A leucine on one helix of the target, a bacterial DUF2493 domain-containing protein, lay at the heart of this site, with side chains from all three CDR loops of a 116-residue nanobody gathered around it. No binding was measured: every structure and outcome described here is a computational prediction.

Target sequence: MSGEQELYWKRNSTKSEGLTIAVVGPRTIKGRNAVLGLLERVNRHKSIAALVHGGTPGPELFAAQWAAEKGLRVACCAADWVTHQELGAVERNRRMIEHYQPDGVIVFSGAVFGDDLAARAGAAKIPVMRPALPQGA

Starting nanobody sequence: QVQLQESGGGLVQAGGSLRLSCAASGNYSRINAMGWYRQAPGKEREFVAGILDDDTFYADSVKGRFTISRDNAKNTVYLQMNSLKPEDTAVYYCAALEYKPRKFYWGQGTQVTVSS

The two are predicted to dock like this:
């Protein structure tokens, strides 16, 4: 790999053009304002260009809607099956890191195998946020 | 299409050990991941252990007592269950994720009963 190719790859990996953020969270109808507020704070500090989520109702879909409303690129990295999804969640976590190469990962408490995603992100030297969802909002 | 056949279930005393096996067969491209779930009477099915390539992962309730392993030559996954407790009593289901297409398959289940 030439020095120019390696530098180009590192620049794309370090977000000269904006962040790719991956979000996972629990199935819930709660916490929309907390999710949106967090994403607005992240976006103000360093622009988000793309959002990756797993398709679970709750924080993941709230984040996807937020990103779509801002005209950002949105991708769904789902487990591809509906229920009893722990085995699929770990396979999805591997794909989320390897295929989408996020610059940051947000793991809301209660996400199915969220600790596994955080560990995979850590092994790849990707920053991880671990917010809790407030009760009721 | 993947067919999963569990074996090794039975009755065992608390503190004892049991080894479950699950053999995959049929016409399929490759098994990406395999694992075990269990369902006790009156409870929802819960995850027990899984293996994805060389990575193993476990439910908190079984960490340190159960070990999952795989024999790739036979497309067989094993669950070594040690220090069994009455609360481990359940029907144990093998599960597999085919690589392509990404389809999820269940076995028929095998009963594990742990007596005092």
């Amino acid at each position: 790999m030439s020095g120019e190719q390696e530098l180009y790859w590192k620049r794309n990996s370090t977000k000269s053009e904006g962040l790719t953020i991956a979000v996972v969270g629990p199935r819930t109808i709660k916490g929309r304002n907390a999710v949106l507020g967090l994403l607005e704070r992240v976006n103000r500090h360093k622009s988000i260009a793309a959002l990756v989520h797993g398709g679970t109702p709750g924080p993941e879909l709230f984040a996807a809607q937020w990103a779509a409303e801002k005209g950002l690129r949105v991708a769904c990295c789902a487990a591809d099956w509906v229920t009893h999804q722990e085995l699929g969640a770990v396979e999805r976590n591997r794909r989320m890191i390897e295929h989408y190469q996020p610059d940051g990962v947000i793991v809301f408490s209660g996400a199915v195998f969220g600790d596994d995603l955080a560990a995979r992100a850590g092994a790849a030297k990707i920053p991880v946020m671990r917010p809790a969802l407030p009760q009721g909002a | 299409q993947v067919q999963l056949q569990e074996s090794g279930g039975g009755l065992v005393q608390a503190g004892g050990s049991l080894r479950l096996s699950c053999a995959a067969s049929g016409n399929y491209s490759r098994i990406n991941a395999m694992g075990w779930y269990r369902q006790a009477p009156g409870k929802e099915r819960e995850f027990v252990a899984g293996i994805l390539d060389d990575d193993t992962f476990y439910a908190d309730s079984v960490k340190g007592r159960f070990t999952i392993s795989r024999d790739n030559a036979k497309n067989t996954v094993y669950l070594q269950m040690n220090s069994l407790k009455p609360e481990d009593t359940a029907v144990y289901y093998c599960a597999a994720l085919e690589y392509k297409p990404r389809k999820f398959y269940w076995g028929q289940g095998t009963q594990v009963t742990v007596s005092s």

Residues are numbered sequentially along each chain, not by an antibody scheme. The leucine, target Leu87, was met by binder Ala33, Phe57 and Phe104. Framework Tyr37 hydrogen-bonded to the nearby target backbone, and framework Phe47 rested against target Glu86 and Phe113. Around this center, binder Asp53, Asp55 and Arg102 formed salt bridges with target Arg94, Arg120 and Asp80, respectively. Each variant was made from the running best, initially this starting design.

## A33V

In the A33V variant, the predicted interaction with the target was strengthened. Ala33 in CDR1 had touched target Leu87, and valine kept that contact while also reaching Glu91, one helical turn along. Its extra methyl groups probably filled spare room against the helix while adding little flexibility. A33V was carried forward.

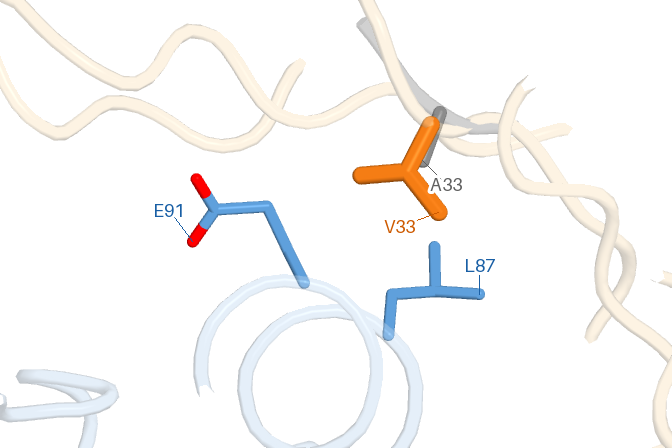
A33V beside target Leu87 and Glu91, with the old side chain in gray, the new one in orange and target residues in blue. Each close-up shows one of several predicted models, with close polar atoms joined by dashes; the description keeps to bonds found in a majority of the models.

## G35R

G35R was evaluated next, and this binder was predicted to bind far more weakly than the running best. Gly35 in CDR1 had only grazed target Leu87, and with arginine there the binder could not be placed reliably. A long, charged side chain probably did not fit the space that glycine left for the leucine. The edit was dropped.

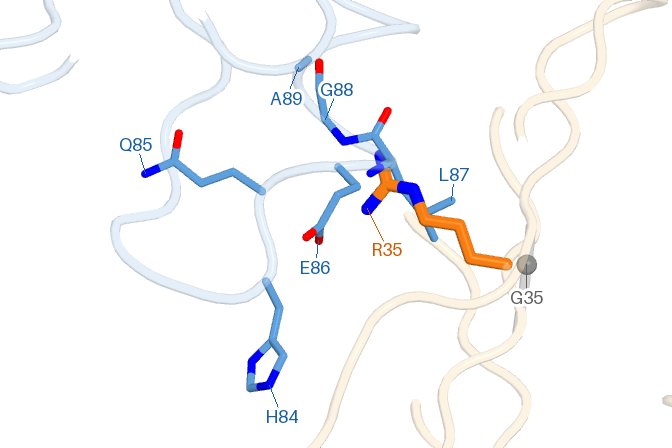
G35R laid onto the earlier design's pose, with target His84 through Ala89.

## L97W

The predicted binding outlook for L97W was negative. Leu97 in CDR3 had rested against target Trp81 and Glu91. Tryptophan spread across target Ala79, Asp80, Leu87, Gly88 and Glu91, hydrogen-bonding to the last, but neither it nor binder Phe104 now packed against Trp81. The large ring may have disturbed the fit of CDR3, at a cost that its wider reach did not repay. Leu97 stayed.

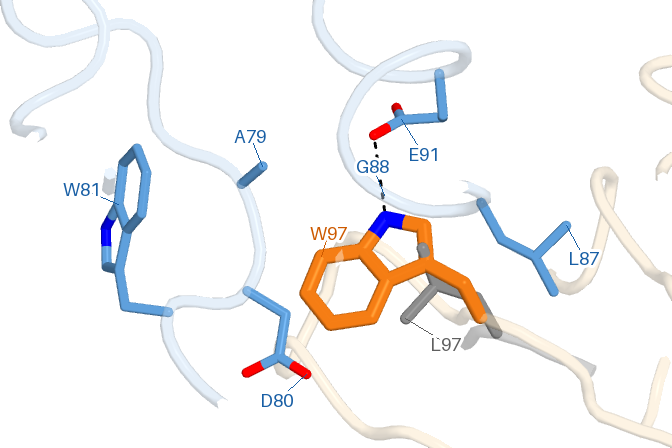
L97W with target Ala79, Asp80, Trp81, Leu87, Gly88 and Glu91.

## G50E

Against the running best, G50E was predicted to leave the nanobody a far poorer binder. Gly50 in CDR2 had sat just within reach of target Leu87, and the variant gave no dependable binding pose. Glutamate would probably have crowded that leucine and put a negative charge near target Glu86. The glycine was kept.

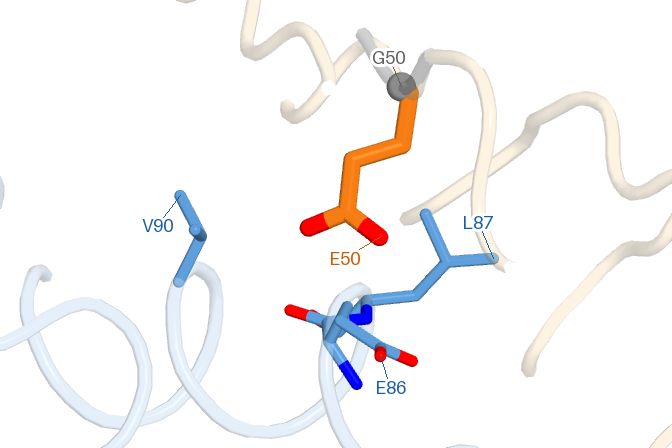
G50E laid onto the earlier design's pose, with target Glu86, Leu87 and Val90.

## D55L

With D55L, predicted binding went down sharply. Asp55 in CDR2 had formed a salt bridge with target Arg120, which leucine cannot do, and the variant's position on the target became uncertain. Losing that pairing without a useful replacement may have been the cause, though no reliable contacts were available to confirm it. The edit was discarded.

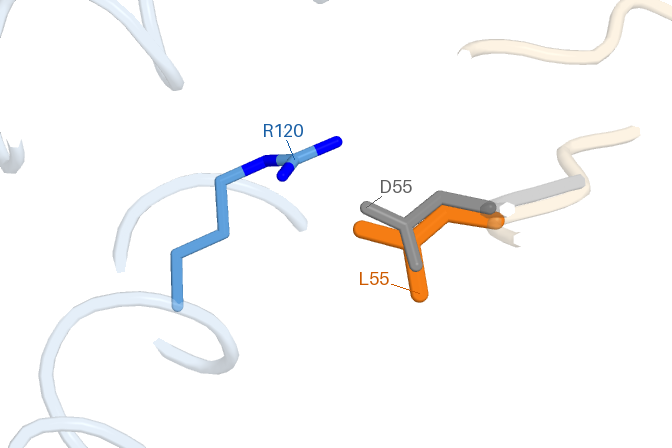
D55L with target Arg120.

## D55E/L97E

In this binder, D55E/L97E greatly reduced predicted binding. The original residues had engaged target Arg120 from CDR2 and target Trp81 and Glu91 from CDR3, whereas the variant yielded no trustworthy complex. D55E kept its charge on a longer side chain, while L97E put an acid where leucine had touched the acidic Glu91. Repulsion there was plausible, but neither edit was tested alone. Neither was kept.

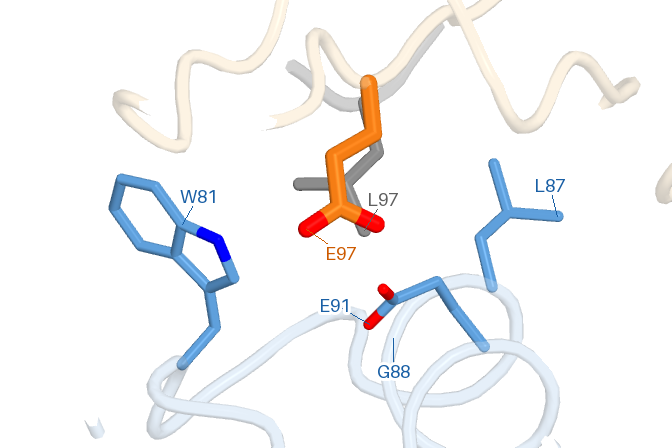
L97E laid onto the earlier design's pose, with target Trp81, Leu87, Gly88 and Glu91.

## L52Q

In the L52Q variant, the modelled interaction was greatly weakened. Leu52 in CDR2 had lain across target Val90, Glu91 and Arg94, and no convincing pose emerged with glutamine. Even charged residues offer nonpolar surface along their carbon stems, so this face of the helix probably suited leucine better than a polar amide. Leu52 remained.

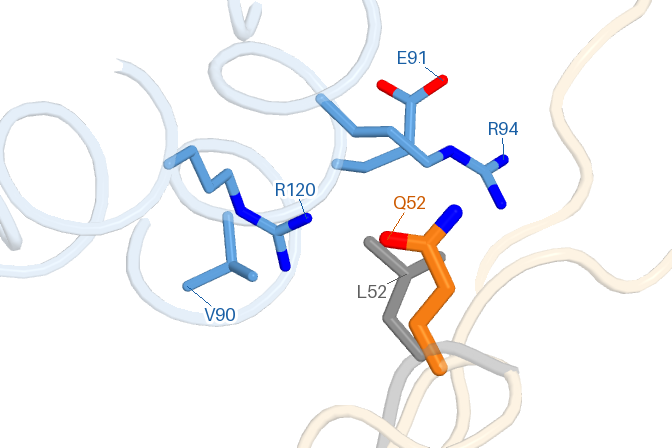
L52Q laid onto the earlier design's pose, with target Val90, Glu91, Arg94 and Arg120.

## K100R

On evaluation, K100R was predicted to bind about as strongly as the running best. Lysine and arginine at this CDR3 position both merely brushed target Ser2. Exchanging one positive side chain for another at the fringe of the interface apparently changed little, and Lys100 was retained.

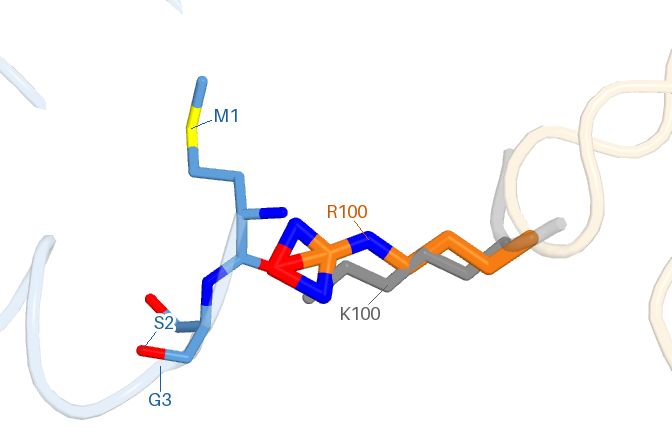
K100R with target Met1, Ser2 and Gly3.

## D55H/Y99R

For D55H/Y99R, the computed binding outlook was positive. In CDR2, His55 traded the salt bridge with target Arg120 for a hydrogen bond to target Asp116, showing that the bridge was dispensable in this setting. In CDR3, Tyr99 had hydrogen-bonded to the backbone of target Met1 and leaned on Glu91 and Arg95. Arg99 kept only the packing against Arg95, which also brought like charges together.

These contacts did not readily explain the gain, and neither edit could be credited alone. Both joined A33V in the running best.

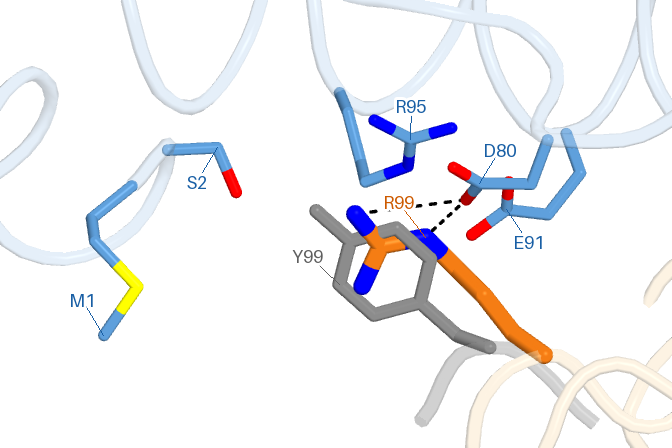
Y99R with target Met1, Ser2, Asp80, Glu91 and Arg95.

## F57I/K103L

Compared with the running best, F57I/K103L was predicted to make a poorer binder. Phe57 in CDR2 had covered the hydrophobic patch of target Leu87, Val90 and Phe113. Isoleucine kept Val90 and Phe113 but met Asp116 in place of Leu87. Position 103 in CDR3 only skimmed target Trp81, before and after.

Elsewhere, binder Leu52 and Asp53 gained polar contacts with target Arg120, but the binder lost the His55 hydrogen bond and the packing of Leu52 on Glu91 and Phe104 on Trp81. Reduced cover of Leu87 was a plausible cause, although the edits were not separated. Both were dropped.

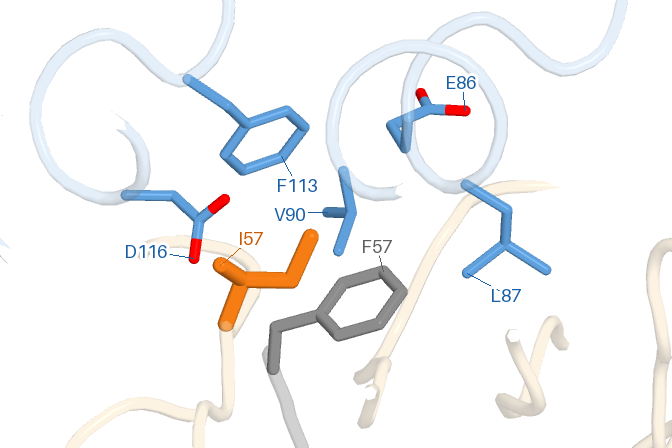
F57I with target Glu86, Leu87, Val90, Phe113 and Asp116.

## H55T/R99F

With H55T/R99F, expected binding fell steeply. Thr55 lost the hydrogen bond to target Asp116 and made only glancing contact with it and Arg120. Phe99 found no consistent partner, where arginine had lain against target Arg95. Binder Asn32 gained hydrogen bonds to target Glu91 and Arg94, apparently too little to offset disengagement at both edited positions. Each edit's share of the loss was unknown, and the running best stood.

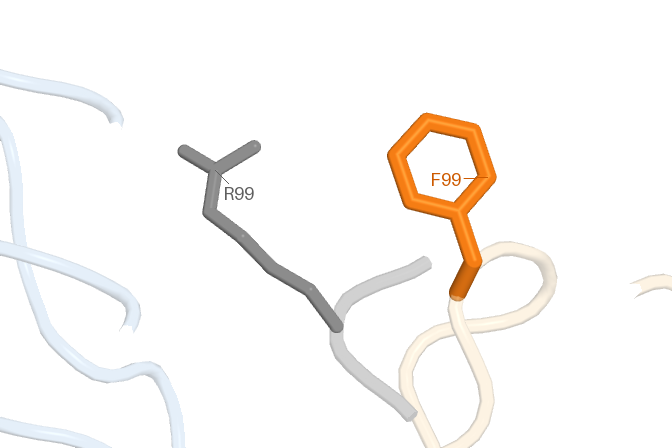
R99F with the old binder laid onto the new pose and no target residue close enough to be drawn.

## F57Y

In this binder, F57Y strongly reduced computed binding. Tyrosine still packed against target Val90 and Phe113 and added hydrogen bonds to Asp116 and Arg120, but it lost Leu87. Binder His55 also gave up its bond to Asp116, and Leu52 its contact with target Glu91.

The same losses had appeared in the variant containing F57I, suggesting that phenylalanine both covered Leu87 and helped seat the rest of CDR2. New hydrogen bonds need not pay for lost packing, since polar groups must give up water to form them. Phe57 stayed.

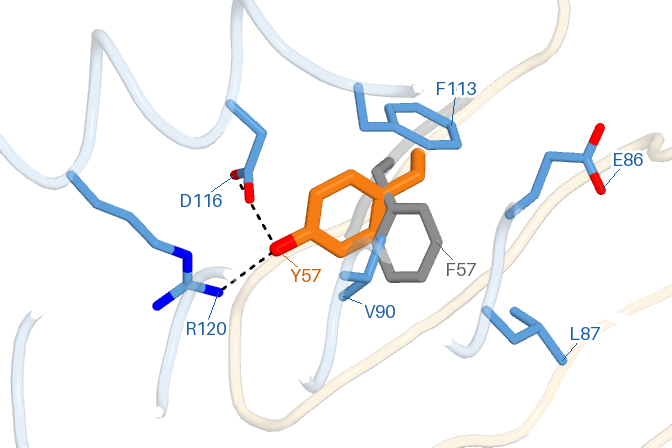
F57Y with target Glu86, Leu87, Val90, Phe113, Asp116 and Arg120.

## H55F

In the H55F variant, the predicted interaction was roughly preserved. Phenylalanine replaced the hydrogen bond to target Asp116 with packing against Ala119 and Arg120. That arginine also gained a backbone hydrogen bond from binder Leu52 and a salt bridge with Asp53, while binder Phe104 lost target Trp81.

Position 55 thus seemed able to work through either polar or packing contacts. Why leucine had fared so badly remained unclear, as both its shape and its background, with Tyr99, were different. His55 was retained.

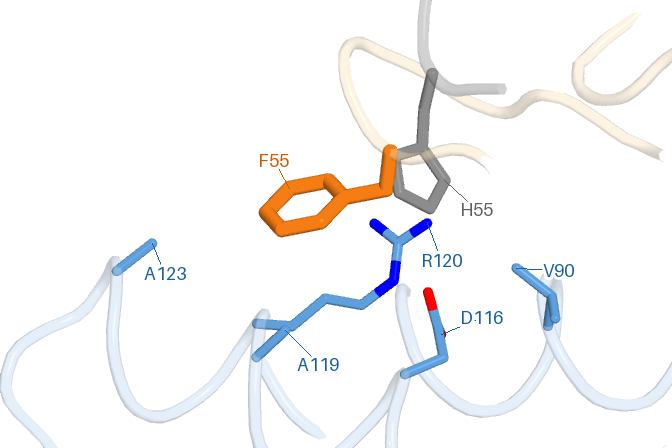
H55F with target Val90, Asp116, Ala119, Arg120 and Ala123.

## F104A

When F104A was evaluated, it was predicted to bind more strongly than the running best. Phe104 in CDR3 had touched target Trp81, His84 and Leu87, whereas alanine reached only His84. However, binder Leu97 now packed against His84 and Leu87, and Tyr37 hydrogen-bonded to the target backbone at Glu86 instead of His84. Removing the ring may have let its neighbors settle more closely onto the target. F104A was carried forward.

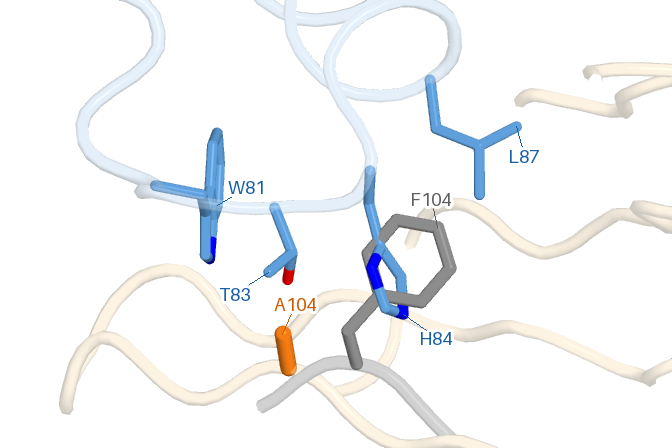
F104A with target Trp81, Thr83, His84 and Leu87.

## N32F

The modelled binding outlook for N32F was strongly negative. In the running best, Asn32 in CDR1 made only light contact with target Glu91 and Arg94, yet phenylalanine left the binder without a well-defined pose. A bulky nonpolar ring may have fitted poorly beside those charges or altered the loop's shape. The edit was not kept.

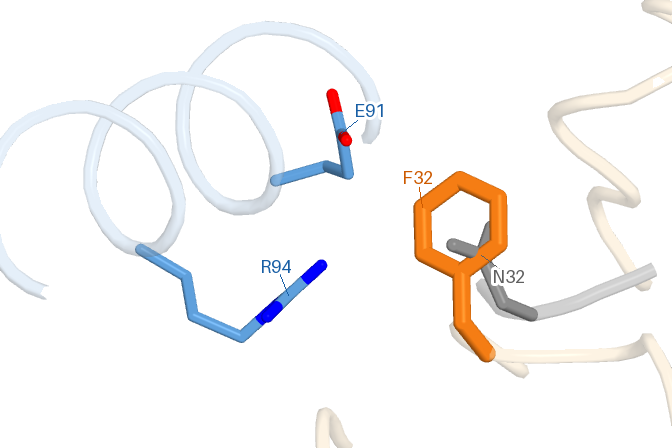
N32F with target Glu91 and Arg94.

## The resulting design

The overall best design was A33V/D55H/Y99R/F104A. It was predicted to bind far better than the start, and its interface was modelled with confidence.

Final nanobody sequence: QVQLQESGGGLVQAGGSLRLSCAASGNYSRINVMGWYRQAPGKEREFVAGILDDHTFYADSVKGRFTISRDNAKNTVYLQMNSLKPEDTAVYYCAALERKPRKAYWGQGTQVTVSS

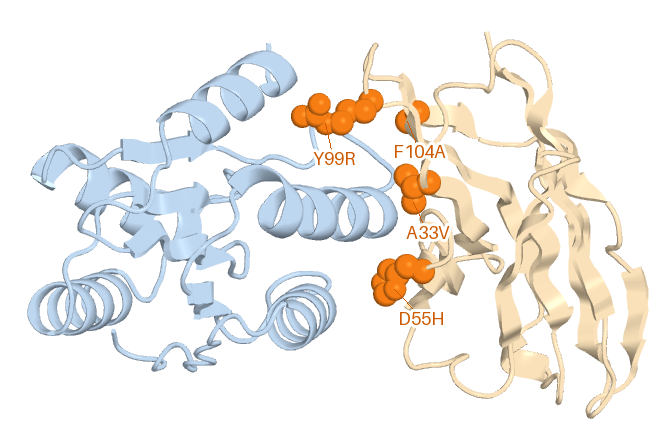
The whole final complex, with the target in pale blue, the binder in pale orange and the side chains that differ from the start as orange spheres.

## What the predictions favored

The predictions favored a snug hydrophobic enclosure for target Leu87, built from binder Val33, Tyr37, Phe47, Phe57 and Leu97, with Leu52 extending the cover over target Val90 and Arg94. Fit seemed to matter more than bulk: valine beat alanine at 33, but leucine beat tryptophan at 97 and alanine beat phenylalanine at 104.

Around that core, the favored design paired binder Tyr37 with target Glu86, Asp53 with Arg94, and His55 with Asp116, although phenylalanine served about as well at 55. Binder Arg99 ended in a salt bridge with target Glu91, and the CDR3 backbone hydrogen-bonded to target Trp81 and His84.

The changes to avoid were large charged residues in place of binder Gly35 or Gly50, a polar amide at 52, a bulky ring at 32, and replacements of Phe57 that gave up Leu87. Leucine at 55 was also disfavored where tested, as were the pairs D55E/L97E and H55T/R99F.